Researcher: The target is a DUF2887 domain-containing protein from Cyanophyceae.

Target sequence: MKTDTLFYQLLKEYPSFFFELIGKPDTNPDTYNFIALEVKQRSFRLDGLFSPLESLTNEPLYFIEVQFYKEENFYDRLFAEIFVYFNQFKPPNPNWYAVVICDRRSNDLTLHAL

Starting binder sequence: PGYRVYVKKIKFPGGGPTVIVIIIEPEGEDEDEEISEALRAARLLALFVRAMIDWPGMDPESREALKELLEEIEEEIEELEEEEEEAEANQ

Backbone model:
Amino acid sequence: MKTDTLFYQLLKEYPSFFFELIGKPDTNPDTYNFIALEVKQRSFRLDGLFSPLESLTNEPLYFIEVQFYKEENFYDRLFAEIFVYFNQFKPPNPNWYAVVICDRRSNDLTLHAL
Amino acid sequence: PGYRVYVKKIKFPGGGPTVIVIIIEPEGEDEDEEISEALRAARLLALFVRAMIDWPGMDPESREALKELLEEIEEEIEELEEEEEEAEANQ
């Protein structure tokens, strides 16, 4: 069983649950595509992305990372991956969120001020 | 009954980014238990699916499909637990 694949498949299949969970219940999931994406840079790999339809340039992107182990400087890596995506694909949308799915232990140990 | 999935927001000072954190809290207090990443991930996936099943906005047909998926995940957890017990016995 490929656990991280199933996490992303569940988000893709049930986007209304995702948006309600993150506090965005008014989001129309039909205005978003779910993308499982690997960025071509060595050492950088994004796990998932909710990207709005091309015509909806004012809607935010949601970058999704699943992290179930402790990692020092996790947020530095996460933002580096996101900015590699921006450099490579250059989306016009001005707003975005990073969404991290973790357990309590990895959350407590990866939260350092930037 | 306790909540198993939590959400919080982190806003970094000085106009930094906003991060939304979804926290899946395992049952029990032995989060430091030395288990494989596969077993930990499978247990966390099961908790996430249970949260989806219990979500009031989930339609009945999807809820039933998710219950079947949860049964499959729980079988995988049992297999992983057996493998770890065997690995420990061989040490």

Modeller: All structures and changes in binding here are computed predictions, not experimental observations.

Researcher: What do the binder edits P26R and M52N do in the first trial?

Modeller: Predicted binding is far weaker. The binder's M52, in helix 1, rested against target L10, Y14 and F17, while P26 had no lasting contact. Polar asparagine probably suits that greasy patch poorly, but the variant cannot be placed reliably, so the cause is uncertain.

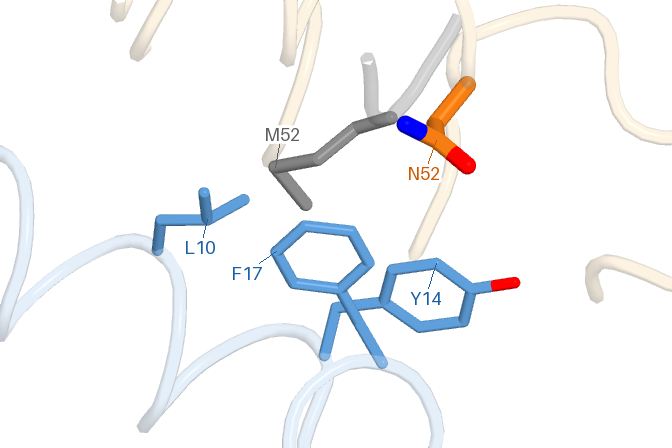
Binder edit M52N beside target L10, Y14 and F17, with the old side chain gray, the new one orange and target residues blue. Throughout, dashed lines are the polar contacts of just the one model drawn; the discussion ignores those that don't recur across predictions.

Researcher: What about I22M, E31W and W55I?

Modeller: Predicted affinity holds about level. In the binder's strand 2, M22 keeps the backbone hydrogen bonds to target V100 and C102. Loop residue I55 trades target S16 and E20 for L21 while retaining F17, and W31 finds no steady partner. The starting design stays.

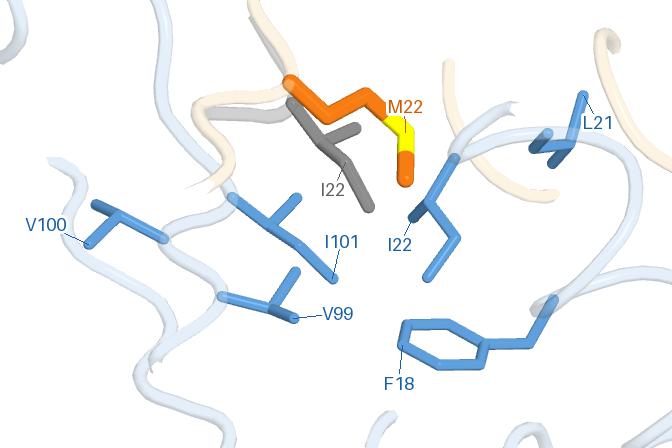
Binder edit I22M with target L21, I22 and V99 to I101.

Researcher: And I22V with I73V?

Modeller: Predicted binding is much stronger, making this the best design so far. V22 gives up target I22 and V99 but keeps L21, I101 and the backbone bonds. V73, in helix 2, still touches target M1. Binder R40 and A41 now reach target F68, so the smaller side chains may let helix 1 settle better, though neither edit can be credited alone.

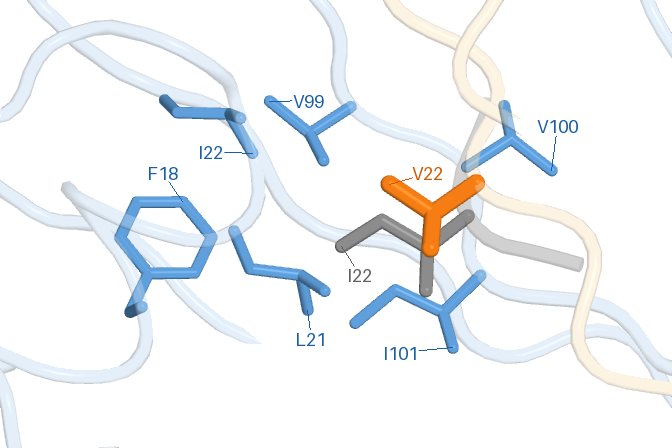
Binder edit I22V with target L21, I22 and V99 to I101.

Researcher: With both valines carried forward, what do I20F and L44M do?

Modeller: They are predicted to destabilize the complex. F20 in strand 2 adds target K24, and M44 in helix 1 adds F68 and I101, but binder R40 loses F68. Touching more residues need not mean fitting better.

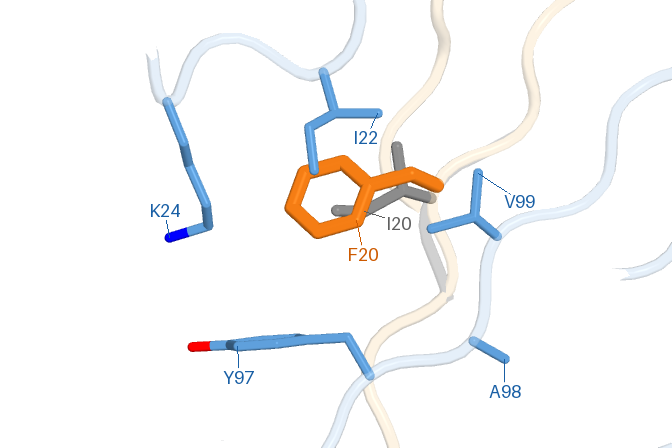
Binder edit I20F with target I22, K24, Y97 and V99.

Researcher: How about F12R, E37K and A41S?

Modeller: The variant scores level with the best design so far. R12 in strand 1 still lies against target F79 and L114, and S41 keeps T3 and F68. K37 in helix 1 leaves target F68 and forms a backbone hydrogen bond with Y69. These sites seem to tolerate polar residues.

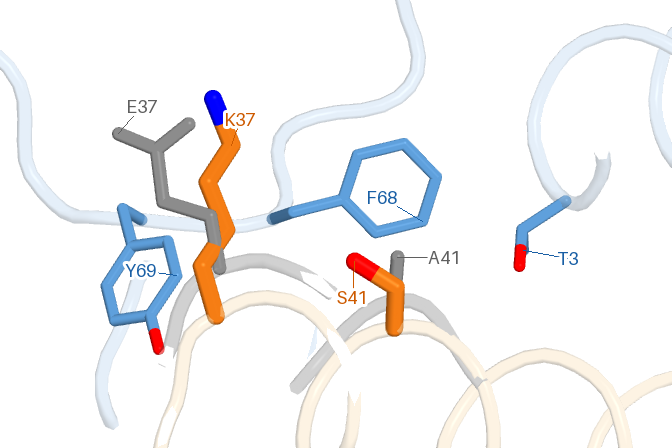
Binder edits A41S and E37K with target T3, F68 and Y69.

Researcher: What follows from I23V, A42V and E76M?

Modeller: Predicted binding hardly changes. V23 in strand 2 keeps target R104 but loses R105. V42 sits closer against target T3, while M76 loosens from M1. These small shifts may offset each other.

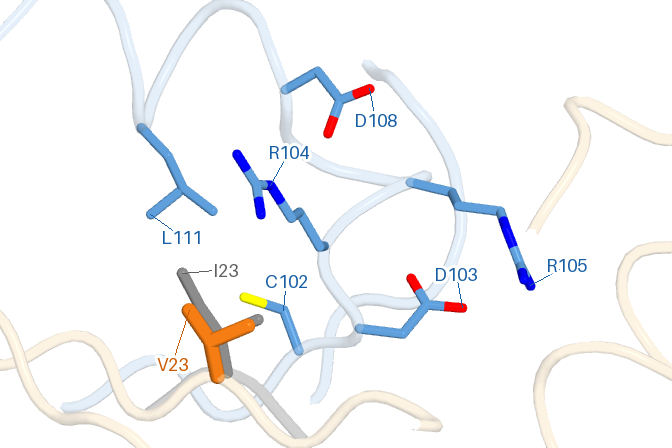
Binder edit I23V with target R104, R105 and their neighbours.

Researcher: Suppose V21M is paired with V22I?

Modeller: Predicted affinity falls. M21 reaches target C102 and N107, and the restored isoleucine touches more of the target, including I22 and V99. Yet binder R40 and A41 lose target F68, undoing their earlier gain. That suggests bulk at 22 affects how helix 1 sits, although M21 may share the responsibility.

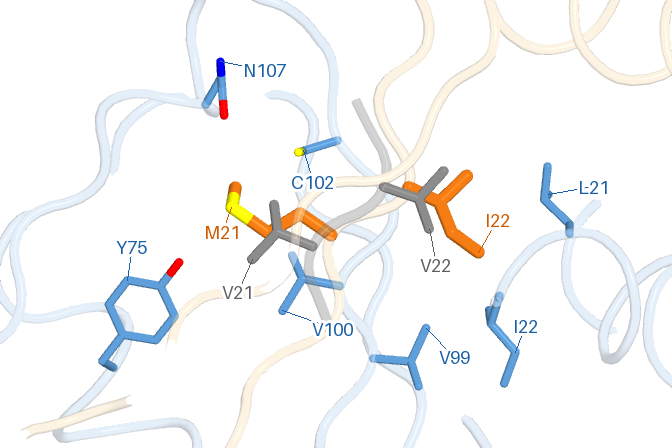
Binder edits V22I and V21M with target L21, I22, V99, C102 and N107.

Researcher: What happens with F12L, P17I and E25F?

Modeller: Predicted binding is far weaker, and the binder shifts position. L12 and I17 both lose target F79. F25, which as glutamate only grazed target D103 to R105, now meets L21 and I101 and bonds to the backbone of C102. The strand pairing appears to have slipped.

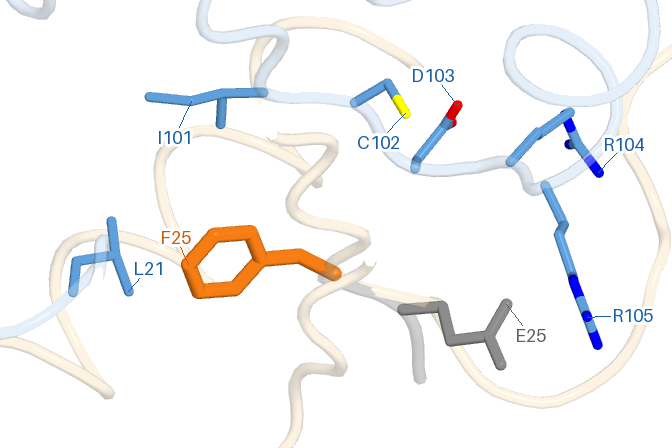
Binder edit E25F with target L21 and I101 to R105.

Researcher: And E25Q together with L66F?

Modeller: This pair scores far below the best design so far. Q25 remains as peripheral as the glutamate. F66 in helix 2 adds target L10 to its Y14 contact, while binder S62 loses Y14 and L69 loses L10. The ring may crowd its neighbours, though the lost charge at 25 could also matter.

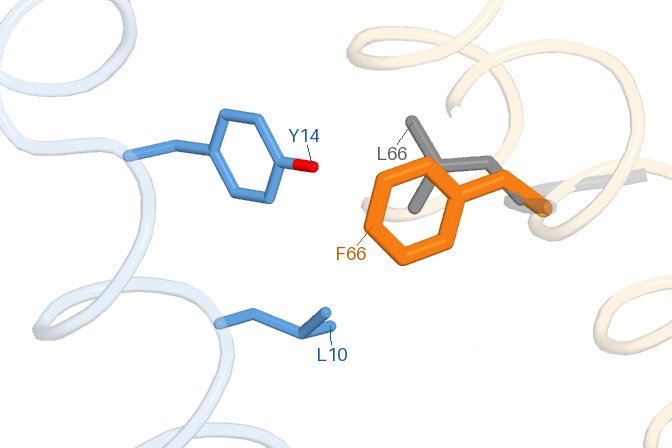
Binder edit L66F with target L10 and Y14.

Researcher: What do V22F, L44G and F48A give?

Modeller: Predicted affinity drops steeply, and no dependable binding arrangement emerges. Binder L44 and F48 both lay against target F7, with F48 also covering L10, L11 and F17. Removing those side chains probably hollows out the interface, while F22 may be too large beside target L21 and I101.

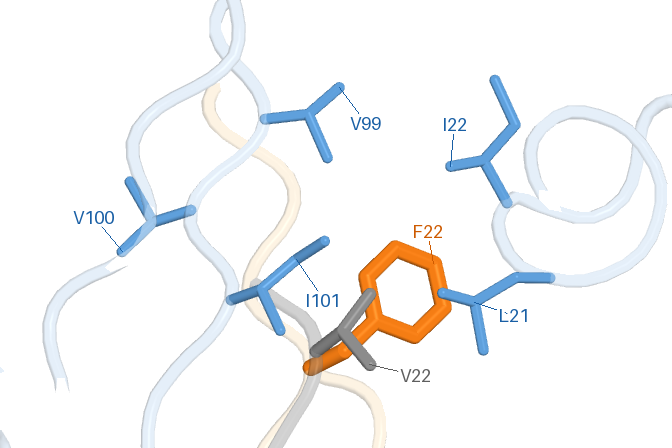
Binder edit V22F with target L21, I22 and V99 to I101.

Researcher: How do K8E, I23T and A51V fare?

Modeller: They are predicted to stabilize the complex, and this becomes the best design so far. In strand 1, position 8 swaps a salt bridge with target D108 for one with R105. T23 adds target C102 while keeping R104 and R105, and V51 in helix 1 rests on F17, which alanine only brushed. Any of these could contribute.

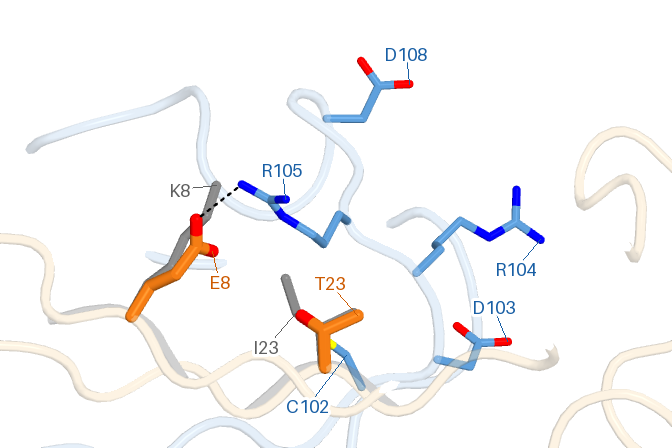
Binder edits I23T and K8E with target C102, R104, R105 and D108.

Researcher: Building on that design, what about V22E, E37I and S62K?

Modeller: Predicted binding weakens sharply. E22 keeps its backbone bonds but puts a carboxylate among target L21, I22 and I101, which is probably costly. K62 in helix 2 loses serine's hydrogen bond to target Y14. I37 packs more closely against target F44, F68 and Y69, without rescuing the variant.

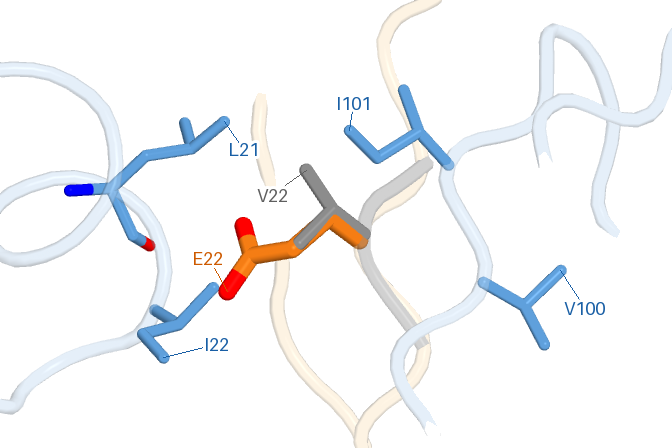
Binder edit V22E with target L21, I22, V100 and I101.

Researcher: And F12L, F48L and V49I?

Modeller: Predicted affinity is essentially unchanged. L48 keeps target F7 and F17 but releases L10 and I101, and neighbouring I49 takes up L10. L12 holds on to target F79 here, so F12L alone seems unlikely to explain the earlier shift in position.

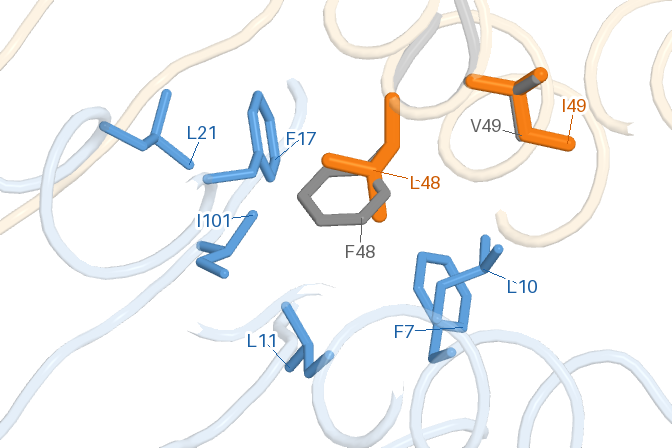
Binder edits F48L and V49I with target F7, L10, F17 and I101.

Researcher: What comes of P13G, A38P and V51A?

Modeller: They score about the same as the best design so far. Loop residue G13 loses target A113, and position 38 stays clear of the target. A51 still contacts target F17, which suggests valine was not essential to the earlier gain.

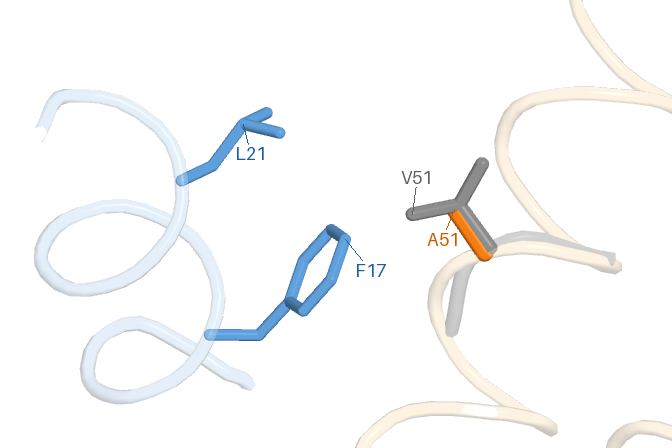
Binder edit V51A with target F17 and L21.

Researcher: What about E8R, A42L and W55I?

Modeller: Predicted binding is weaker. R8 loses the salt bridge to target R105, and L42 only skims M1 and T3. I55 keeps target F17 but loses S16 and the hydrogen bond to E20. W55I appeared in a neutral trial before, so the charge reversal is a plausible cause, though it isn't isolated.

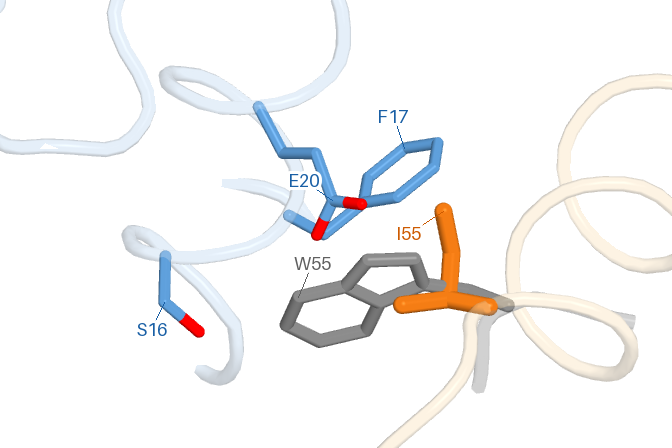
Binder edit W55I with target S16, F17 and E20.

Researcher: And the pair P13K and L44D?

Modeller: It is predicted to destabilize the complex. D44 loses leucine's contacts with target F7 and C102 and places a negative charge near D103. K13 loses target A113, but so did glycine with no apparent cost, making the aspartate the likelier problem.

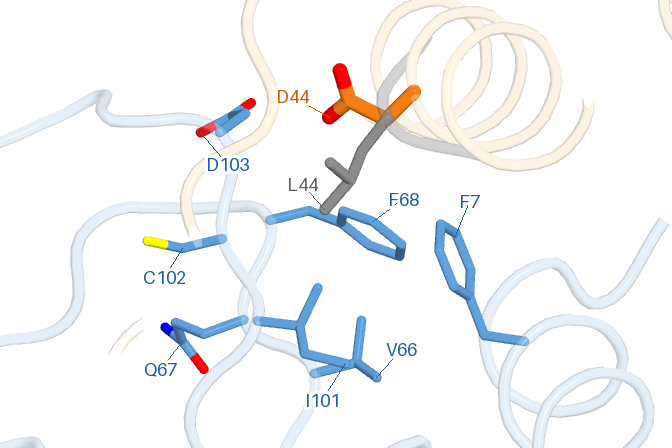
Binder edit L44D with target F7, F68, C102 and D103.

Researcher: What do V21L and A41I change?

Modeller: Predicted affinity neither rises nor falls appreciably. L21 on the binder reaches target V100 and L109, while I41 keeps T3 and F68 but loses F44. Binder E8 loses its salt bridge to target R105 as E25 gains one to R104, perhaps an even exchange.

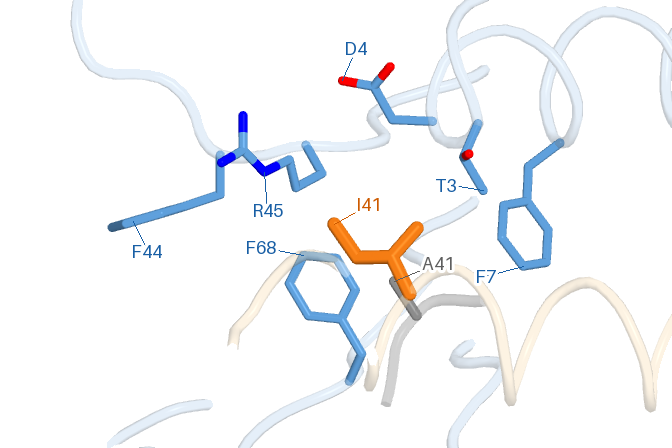
Binder edit A41I with target T3, F44 and F68.

Researcher: How about V22A, E37M and E72Q?

Modeller: Predicted binding stays much the same. A22 loses target I101 but retains L21 and the backbone bonds, so a small side chain seems sufficient. M37 leans on target F68 and Y69, and Q72 remains at the fringe near M1.

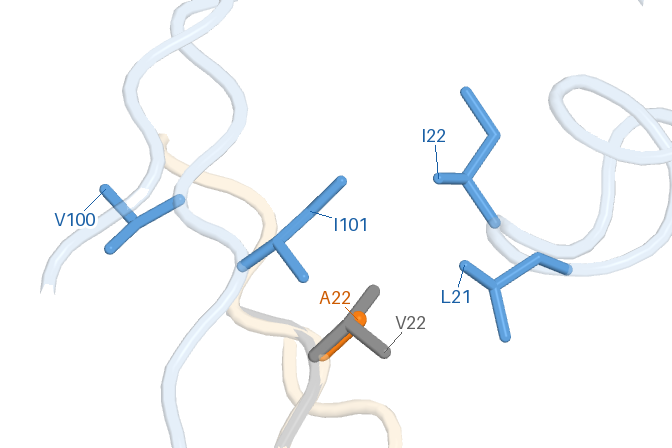
Binder edit V22A with target L21, I22, V100 and I101.

Researcher: And E37N with F48L?

Modeller: This too scores level with the best design so far. N37 contacts target Y69, and L48 again keeps F7 and F17 while losing L10 and I101. Leucine appears adequate even without I49 beside it.

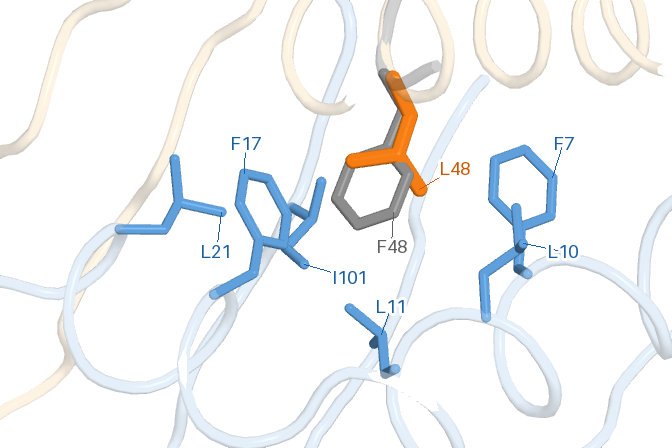
Binder edit F48L with target F7, L10, F17 and I101.

Researcher: Which design is best overall?

Modeller: The one carrying K8E, I22V, I23T, A51V and I73V. Its predicted binding is far stronger than the starting design's, and its interface is modelled with confidence.

Final binder sequence: PGYRVYVEKIKFPGGGPTVIVVTIEPEGEDEDEEISEALRAARLLALFVRVMIDWPGMDPESREALKELLEEVEEEIEELEEEEEEAEANQ

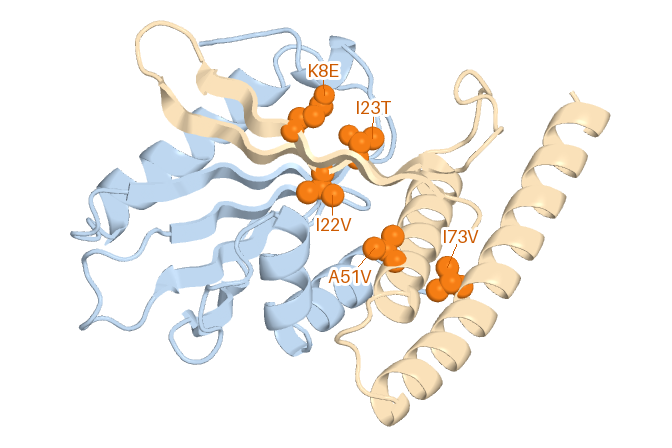
The final complex, with the target pale blue, the binder pale orange and side chains that differ from the start as orange spheres.

Researcher: What does this target want from a binder?

Modeller: The predictions favor a strand paired with the target's own, with binder positions 20, 22 and 24 bonding to the backbone of target A98, V100 and C102. Position 22 does best small and nonpolar, as valine or alanine. Binder P17 and V19 cover target F79, and an acidic residue near target R104 or R105 appears helpful.

They also favor hydrophobic side chains over the target's F7, L10, Y14 and F17, supplied by binder L44, L45, M52, L66 and phenylalanine or leucine at 48. Positions 12, 37 and 41 are more forgiving.

Since edits came in groups, the cautions are inferences: avoid a charge or ring at 22, aromatic bulk at 20 or 66, a polar residue at 52, an acid at 44, and stripping the side chains from 44 and 48.